Edits to a minibinder against a YdcF family protein

The target is a YdcF family protein from a Myxococcales bacterium.

Target sequence: MGDPERMTTVVVLGCKVGPTGHLSGAAARRVAKAVEVVRGLSGAVRVVCSGGRAWDGFVEADAFAAALVRLGVPERHIVRERCSMTTIDNARYVAALTCRRGAAGESRGTVVLVTCAWHMPRARAHFAAAGLTVVEAPAQAPLPDRFPGLVAWVRTARELTATLLDEVAR

Starting binder sequence: MARPTEEEREEFIRKAVRFFLLMTAEGYDLDYLEDALLKDLLSGEVDLREFDAEAYARRVRRRSRRTYPRR

Computed backbone of the complex, before any changes:
């Protein structure tokens, strides 16, 4: 059994990076969770920092990778996916990285997905649609449980918009 | 911490619809926009009570023009 078959892929989804490339808030929590996951694994590990948005010139994947290195994750274990602008992009590019072909056909593999807990249902759905098996590793945020209505408010606005667009499109 | 009022809810929803309409008219995907807004609101990047559709649209446009540091 070769190293690639025993390699665990951990994916951490990017988000806002501070003005100096410093990570705080959600970004810091996601990186901390990714480190926790990595330290809990035995065997070969690959950490994919996935996110191509830039914040004051700092690309999400680069800033997350730098933070992981500072926290003791060897740089040789880190892959920077710097092109994604959306969660759909994250899923597509990660699926391409983990794609394997065998006698039974093409397989996308399994990933341990790290993102904020509130985002996990949507992120998991996109990763599953891309053919990946997802093991969830949510970074808990202090606010989501105290403000559950916020998700509903955004969804209401989204649904109202969809209705309006349908009416205009005839 | 004070819970948002019904008036604050209605105001936010109106502004969010305005943001979604503005950006979809520019060809942005609605799933992308919803995800970005949720992520920024829950992370505290954007404050619900100070949300401004036009200001947030400018931020989203800047993200869409990805730029790598030249080094």

Every structure and binding outcome here comes from computation rather than experiment.

The first variant, with binder edits V17→I and L42→Y, is expected to leave binding about as is. In helix 1, I17 meets the same target A157 and L160 as valine did. In helix 2, Y42 keeps the leucine's contacts with target W118 and L150 and adds L143 and V151, while the pose shifts. The extra nonpolar contact brings no evident benefit, and the starting design remains the baseline.

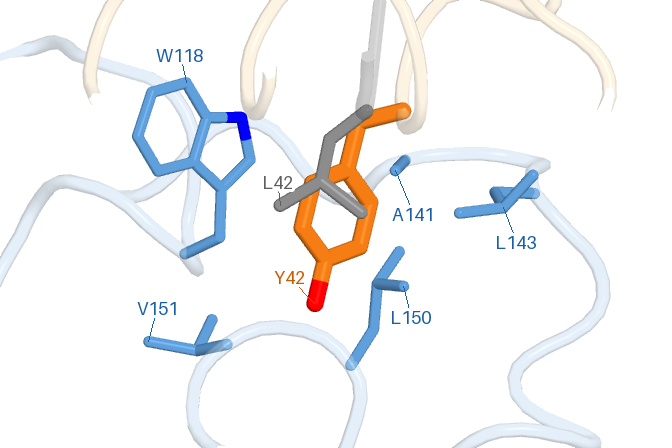
L42→Y is shown near target W118, L143, L150 and V151, with the old side chain gray, the new one orange and target residues blue. The close-ups each come from a single predicted structure, whose polar contacts are dashed; some don't hold up in repeat predictions, and the text doesn't count them.

If L48→W and T67→R are applied, binding is predicted to go up. Loop residue L48 lies against target F147 and W153, and tryptophan extends this contact to L150, plausibly because its broad ring covers more of the hydrophobic patch. In the tail, T67 only grazes target A54, and R67 finds no stable partner. The contacts point to W48, although neither edit is tested alone. Both enter the baseline.

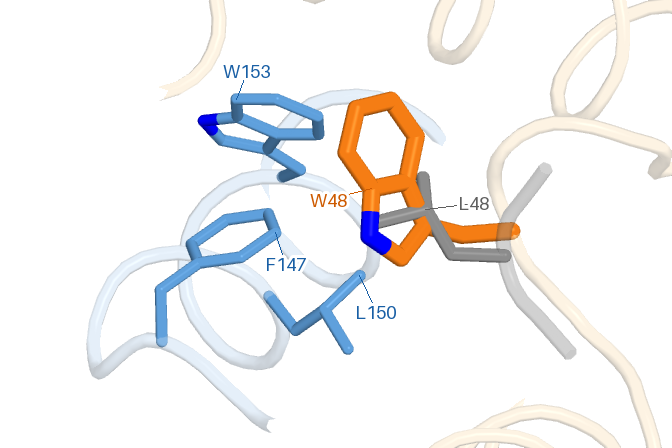
L48→W is shown with target F147, L150 and W153.

The predicted effect of Y32→T and L38→V, both in helix 2, is roughly neutral. Y32 has no consistent partner in this baseline, and T32 only brushes target W55. The pose shifts, but V38 retains the leucine's packing against target V151 and V154, suggesting that a smaller hydrophobic residue can serve here. Neither edit is kept.

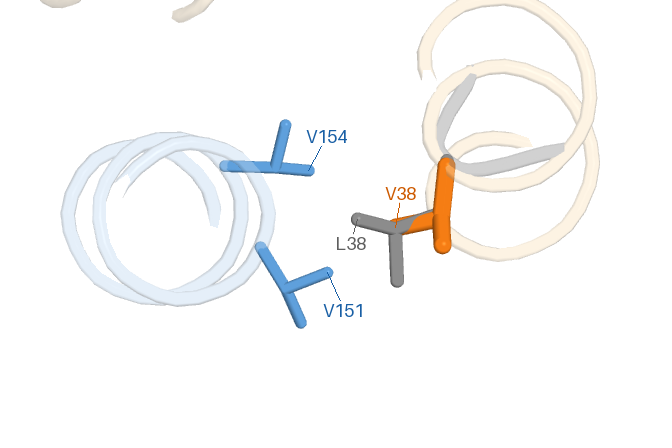
L38→V is shown with target V151 and V154, the old binder overlaid on the new pose.

The pair K39→D and L42→E, in helix 2, is expected to improve binding. K39 makes only glancing contact with target W118 and H119, whereas D39 forms a salt bridge with target K16 and a hydrogen bond to the A26 backbone. E42 trades packing on target W118 and V151 for a salt bridge with R29 and a backbone hydrogen bond with R146. The pose shifts, bringing binder Y32 against target R53. Acidic side chains likely suit this basic stretch of the target, and both edits are carried forward.

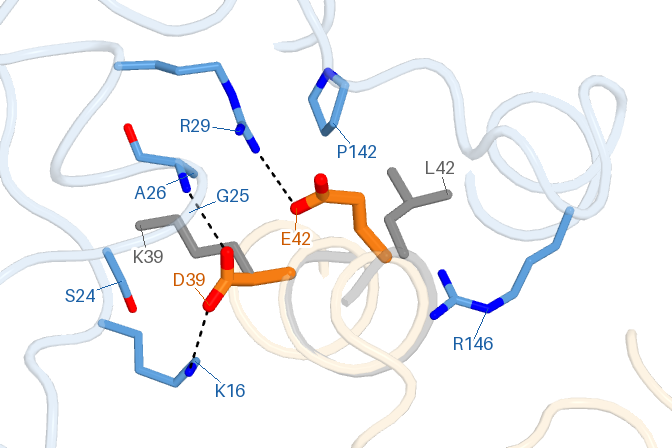
K39→D and L42→E are shown with target K16, A26, R29 and R146, the old binder overlaid on the new pose.

With A36→V and A57→E applied, predicted binding rises sharply. In helix 2, V36 rests on target W55 as alanine did, perhaps covering the ring more fully. Position 57, in helix 3, has no lasting target contact before or after. Elsewhere, binder D31 gains a hydrogen bond to target H126 in place of T87, and binder E34 trades a salt bridge with target R158 for one with R122. These modest changes do not explain so large a gain. This variant becomes the baseline.

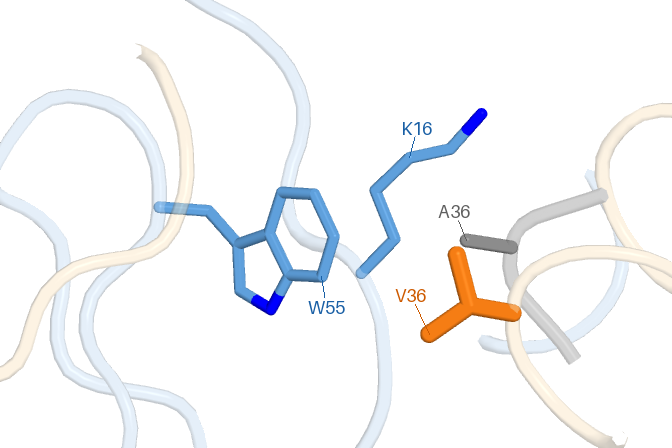
A36→V is shown with target K16 and W55.

The effect of L38→R and R65→A on predicted binding is negative. R38 keeps the leucine's contacts with target W118, V151 and V154, but puts a positive charge on this nonpolar patch and close to target R155, which is probably unfavorable. In the tail, A65 loses the backbone hydrogen bond that R65 makes with target A54. Either change could contribute, and the baseline stands.

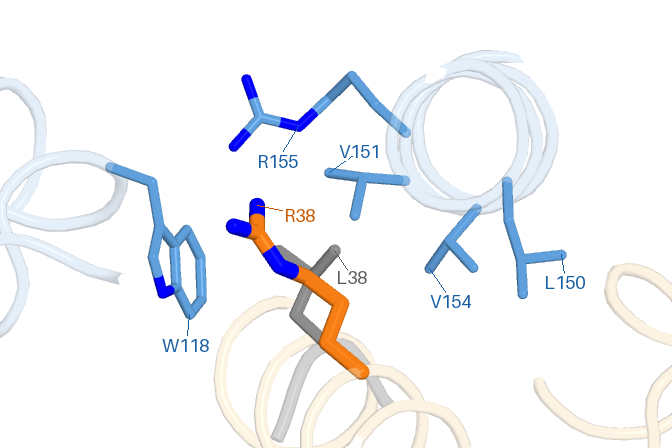
L38→R is shown with target W118, V151, V154 and R155.

D35→Y together with L38→Y is expected to weaken binding greatly. In helix 2, D35 forms a salt bridge with target R30 and a hydrogen bond with W118. Tyrosine gives up both, though it packs on target W118 and H119 and hydrogen-bonds to the C116 backbone. Y38 loses contact with target V154. The missing charge and the bulk of neighboring rings are both plausible causes, and the edits are dropped.

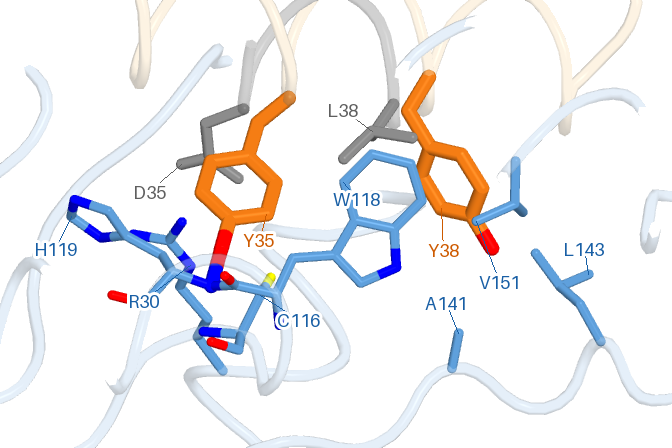
D35→Y and L38→Y are shown with target R30, C116, W118, H119 and V151.

If D40→N and E45→L are applied, binding is predicted to fall steeply. D40 in helix 2 and E45 in the following loop each form a salt bridge with target K16. Neither uncharged replacement holds a target contact, and the pose shifts. Negative charge around K16 thus appears important, though the share of each position is unresolved. The baseline is retained.

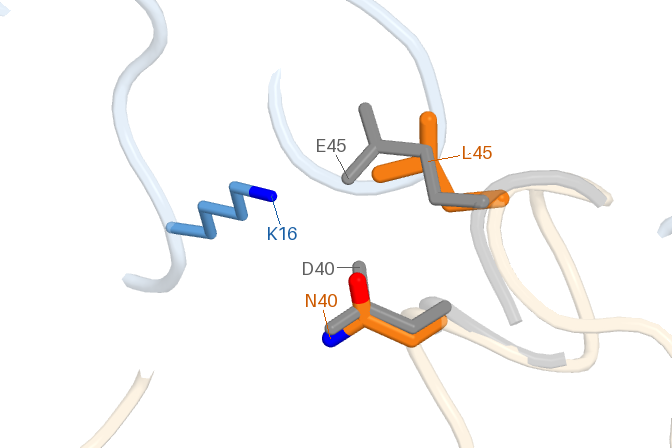
D40→N and E45→L are shown with target K16.

The computed effect of L21→M and L38→P is close to neutral. M21, in helix 1, keeps the leucine's packing on target T161 and L165. P38 still contacts target W118 and V154 but loses V151. Proline usually destabilizes a helix, so this apparent tolerance deserves caution. Neither edit is adopted.

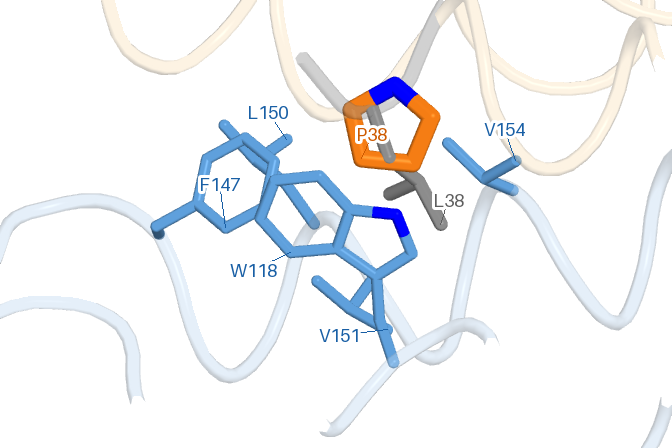
L38→P is shown with target W118, V151 and V154.

E45→D combined with S64→T is expected to leave binding essentially unchanged. The shorter D45 preserves the salt bridge with target K16, although binder D39 loses its own. In the tail, T64 packs on target R53 and W55 as serine does, without the backbone hydrogen bond to R53. Either acid seems adequate at position 45, and the baseline stays.

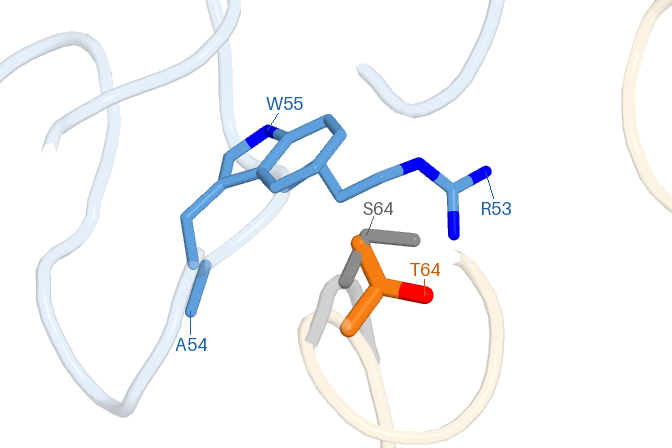
S64→T is shown with target R53, A54 and W55.

When L37→R and L38→A are applied in helix 2, predicted binding drops substantially. R37 still touches target V154 but brings a charge to a hydrophobic surface. A38 loses target W118 and V151 and scarcely reaches V154. Alanine may be too small to fill a site where valine and proline are tolerated, but R37 could also be responsible. Both are discarded.

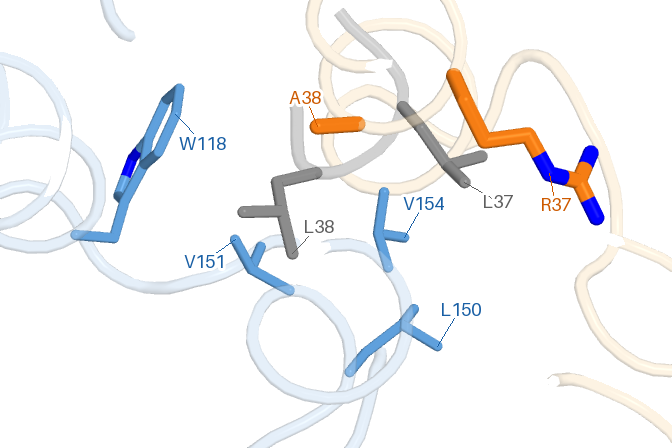
L37→R and L38→A are shown with target W118, L150, V151 and V154.

The predicted effect of Y28→D and E45→D is about neutral. In the loop before helix 2, position 28 exchanges aromatic packing on target R53 for a salt bridge with it, and the two interactions may be comparable. D45 again pairs with target K16 while binder D39 lets go. The baseline is unchanged.

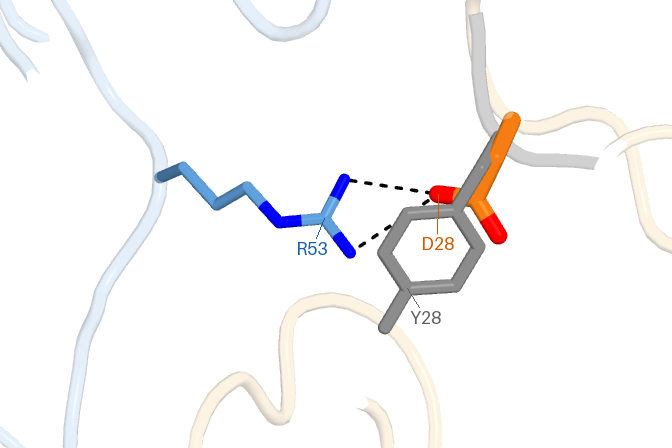
Y28→D is shown with target R53.

R9→L with R63→Y is expected to weaken binding severely. In helix 1, L9 lies on target W153 just as arginine does. In helix 3, R63 forms a salt bridge with target D56 and hydrogen bonds to the V17 and D56 backbones, despite the nearby positive charge of K16. Y63 retains only packing on target W55. Loss of this polar network is the likelier cause, and neither edit is kept.

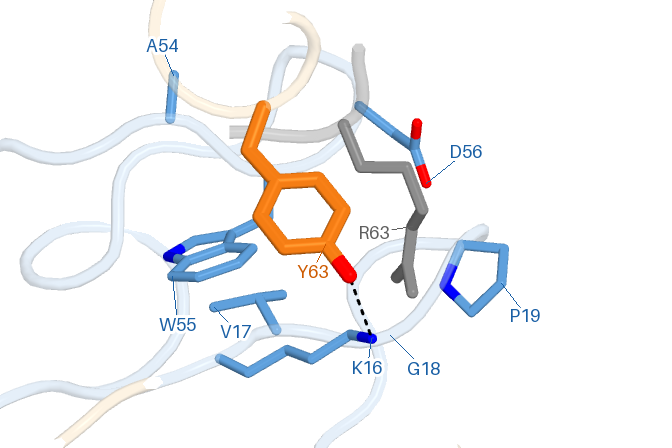
R63→Y is shown with target K16, V17, W55 and D56.

If E42→D and R66→N are applied, binding is predicted to stay nearly flat. D42 keeps the salt bridge with target R29 and the packing on W118 and L143, and hydrogen-bonds to the L143 backbone instead of R146. In the tail, N66 swaps packing on target M85 for a hydrogen bond with R53. The retained charge pair may explain the tolerance, and the baseline holds.

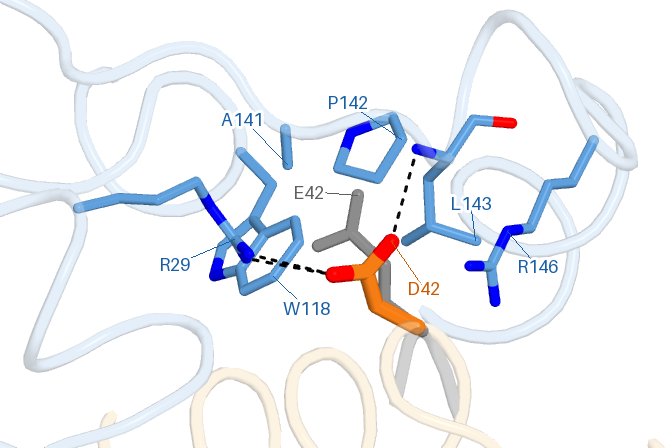
E42→D is shown with target R29, W118, L143 and R146.

The effect of D31→S and E42→F on computed binding is strongly negative. In helix 2, D31 bridges target R122 and R158 and hydrogen-bonds to H126, while serine keeps only a hydrogen bond to R158. F42 gives up target R29 to pack on W118, L150 and V151, and the pose shifts. Since tyrosine at 42 is tolerated in place of leucine, the lost salt bridges are a more plausible cause than the ring itself. Both edits are dropped.

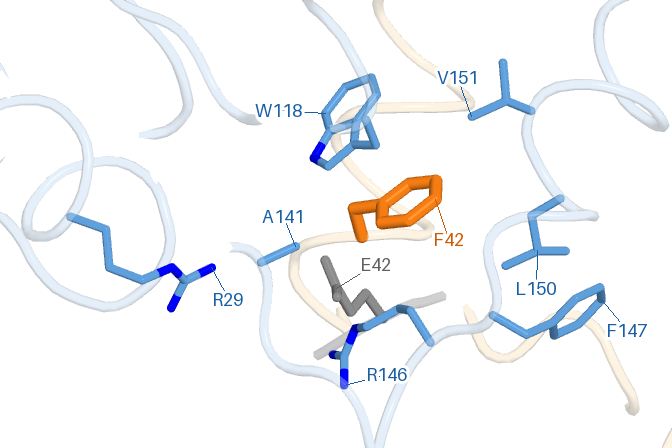
E42→F is shown with target R29, W118, L150 and V151.

The best design overall is the fifth variant, carrying A36→V, K39→D, L42→E, L48→W, A57→E and T67→R. It is predicted to bind far better than the start, and its interface is modelled with confidence.

Final binder sequence: MARPTEEEREEFIRKAVRFFLLMTAEGYDLDYLEDVLLDDLESGEVDWREFDAEAYERRVRRRSRRRYPRR

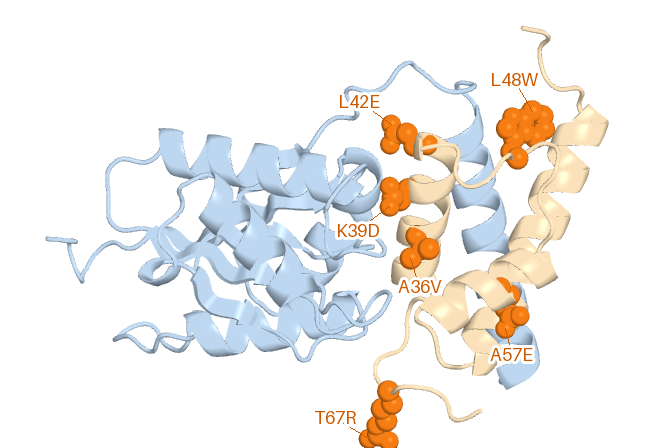
The final complex is shown with the target pale blue, the binder pale orange and side chains that differ from the start as orange spheres.

The predictions favor a binder that combines hydrophobic packing with well-placed acids, although paired edits leave individual contributions uncertain. Binder F12, I13, V17, F20, L21 and L30 cover the target helix from W153 to L165, where the conservative edits tried have little effect. Tryptophan at 48 suits target L150 and W153, valine at 36 suits W55, and moderately sized nonpolar residues at 37 and 38 suit the patch around V154.

Acidic binder residues are favored at 31 and 34 for target R122 and R158, at 35 for R30, at 39, 40 and 45 for K16, and at 42 for R29. Aspartate and glutamate both serve at 42 and 45. Binder position 63 appears to need arginine for target D56 and the nearby backbone. The predictions argue against neutralizing the acids, placing arginine at 37 or 38, shrinking 38 to alanine, or trading salt bridges for aromatic bulk.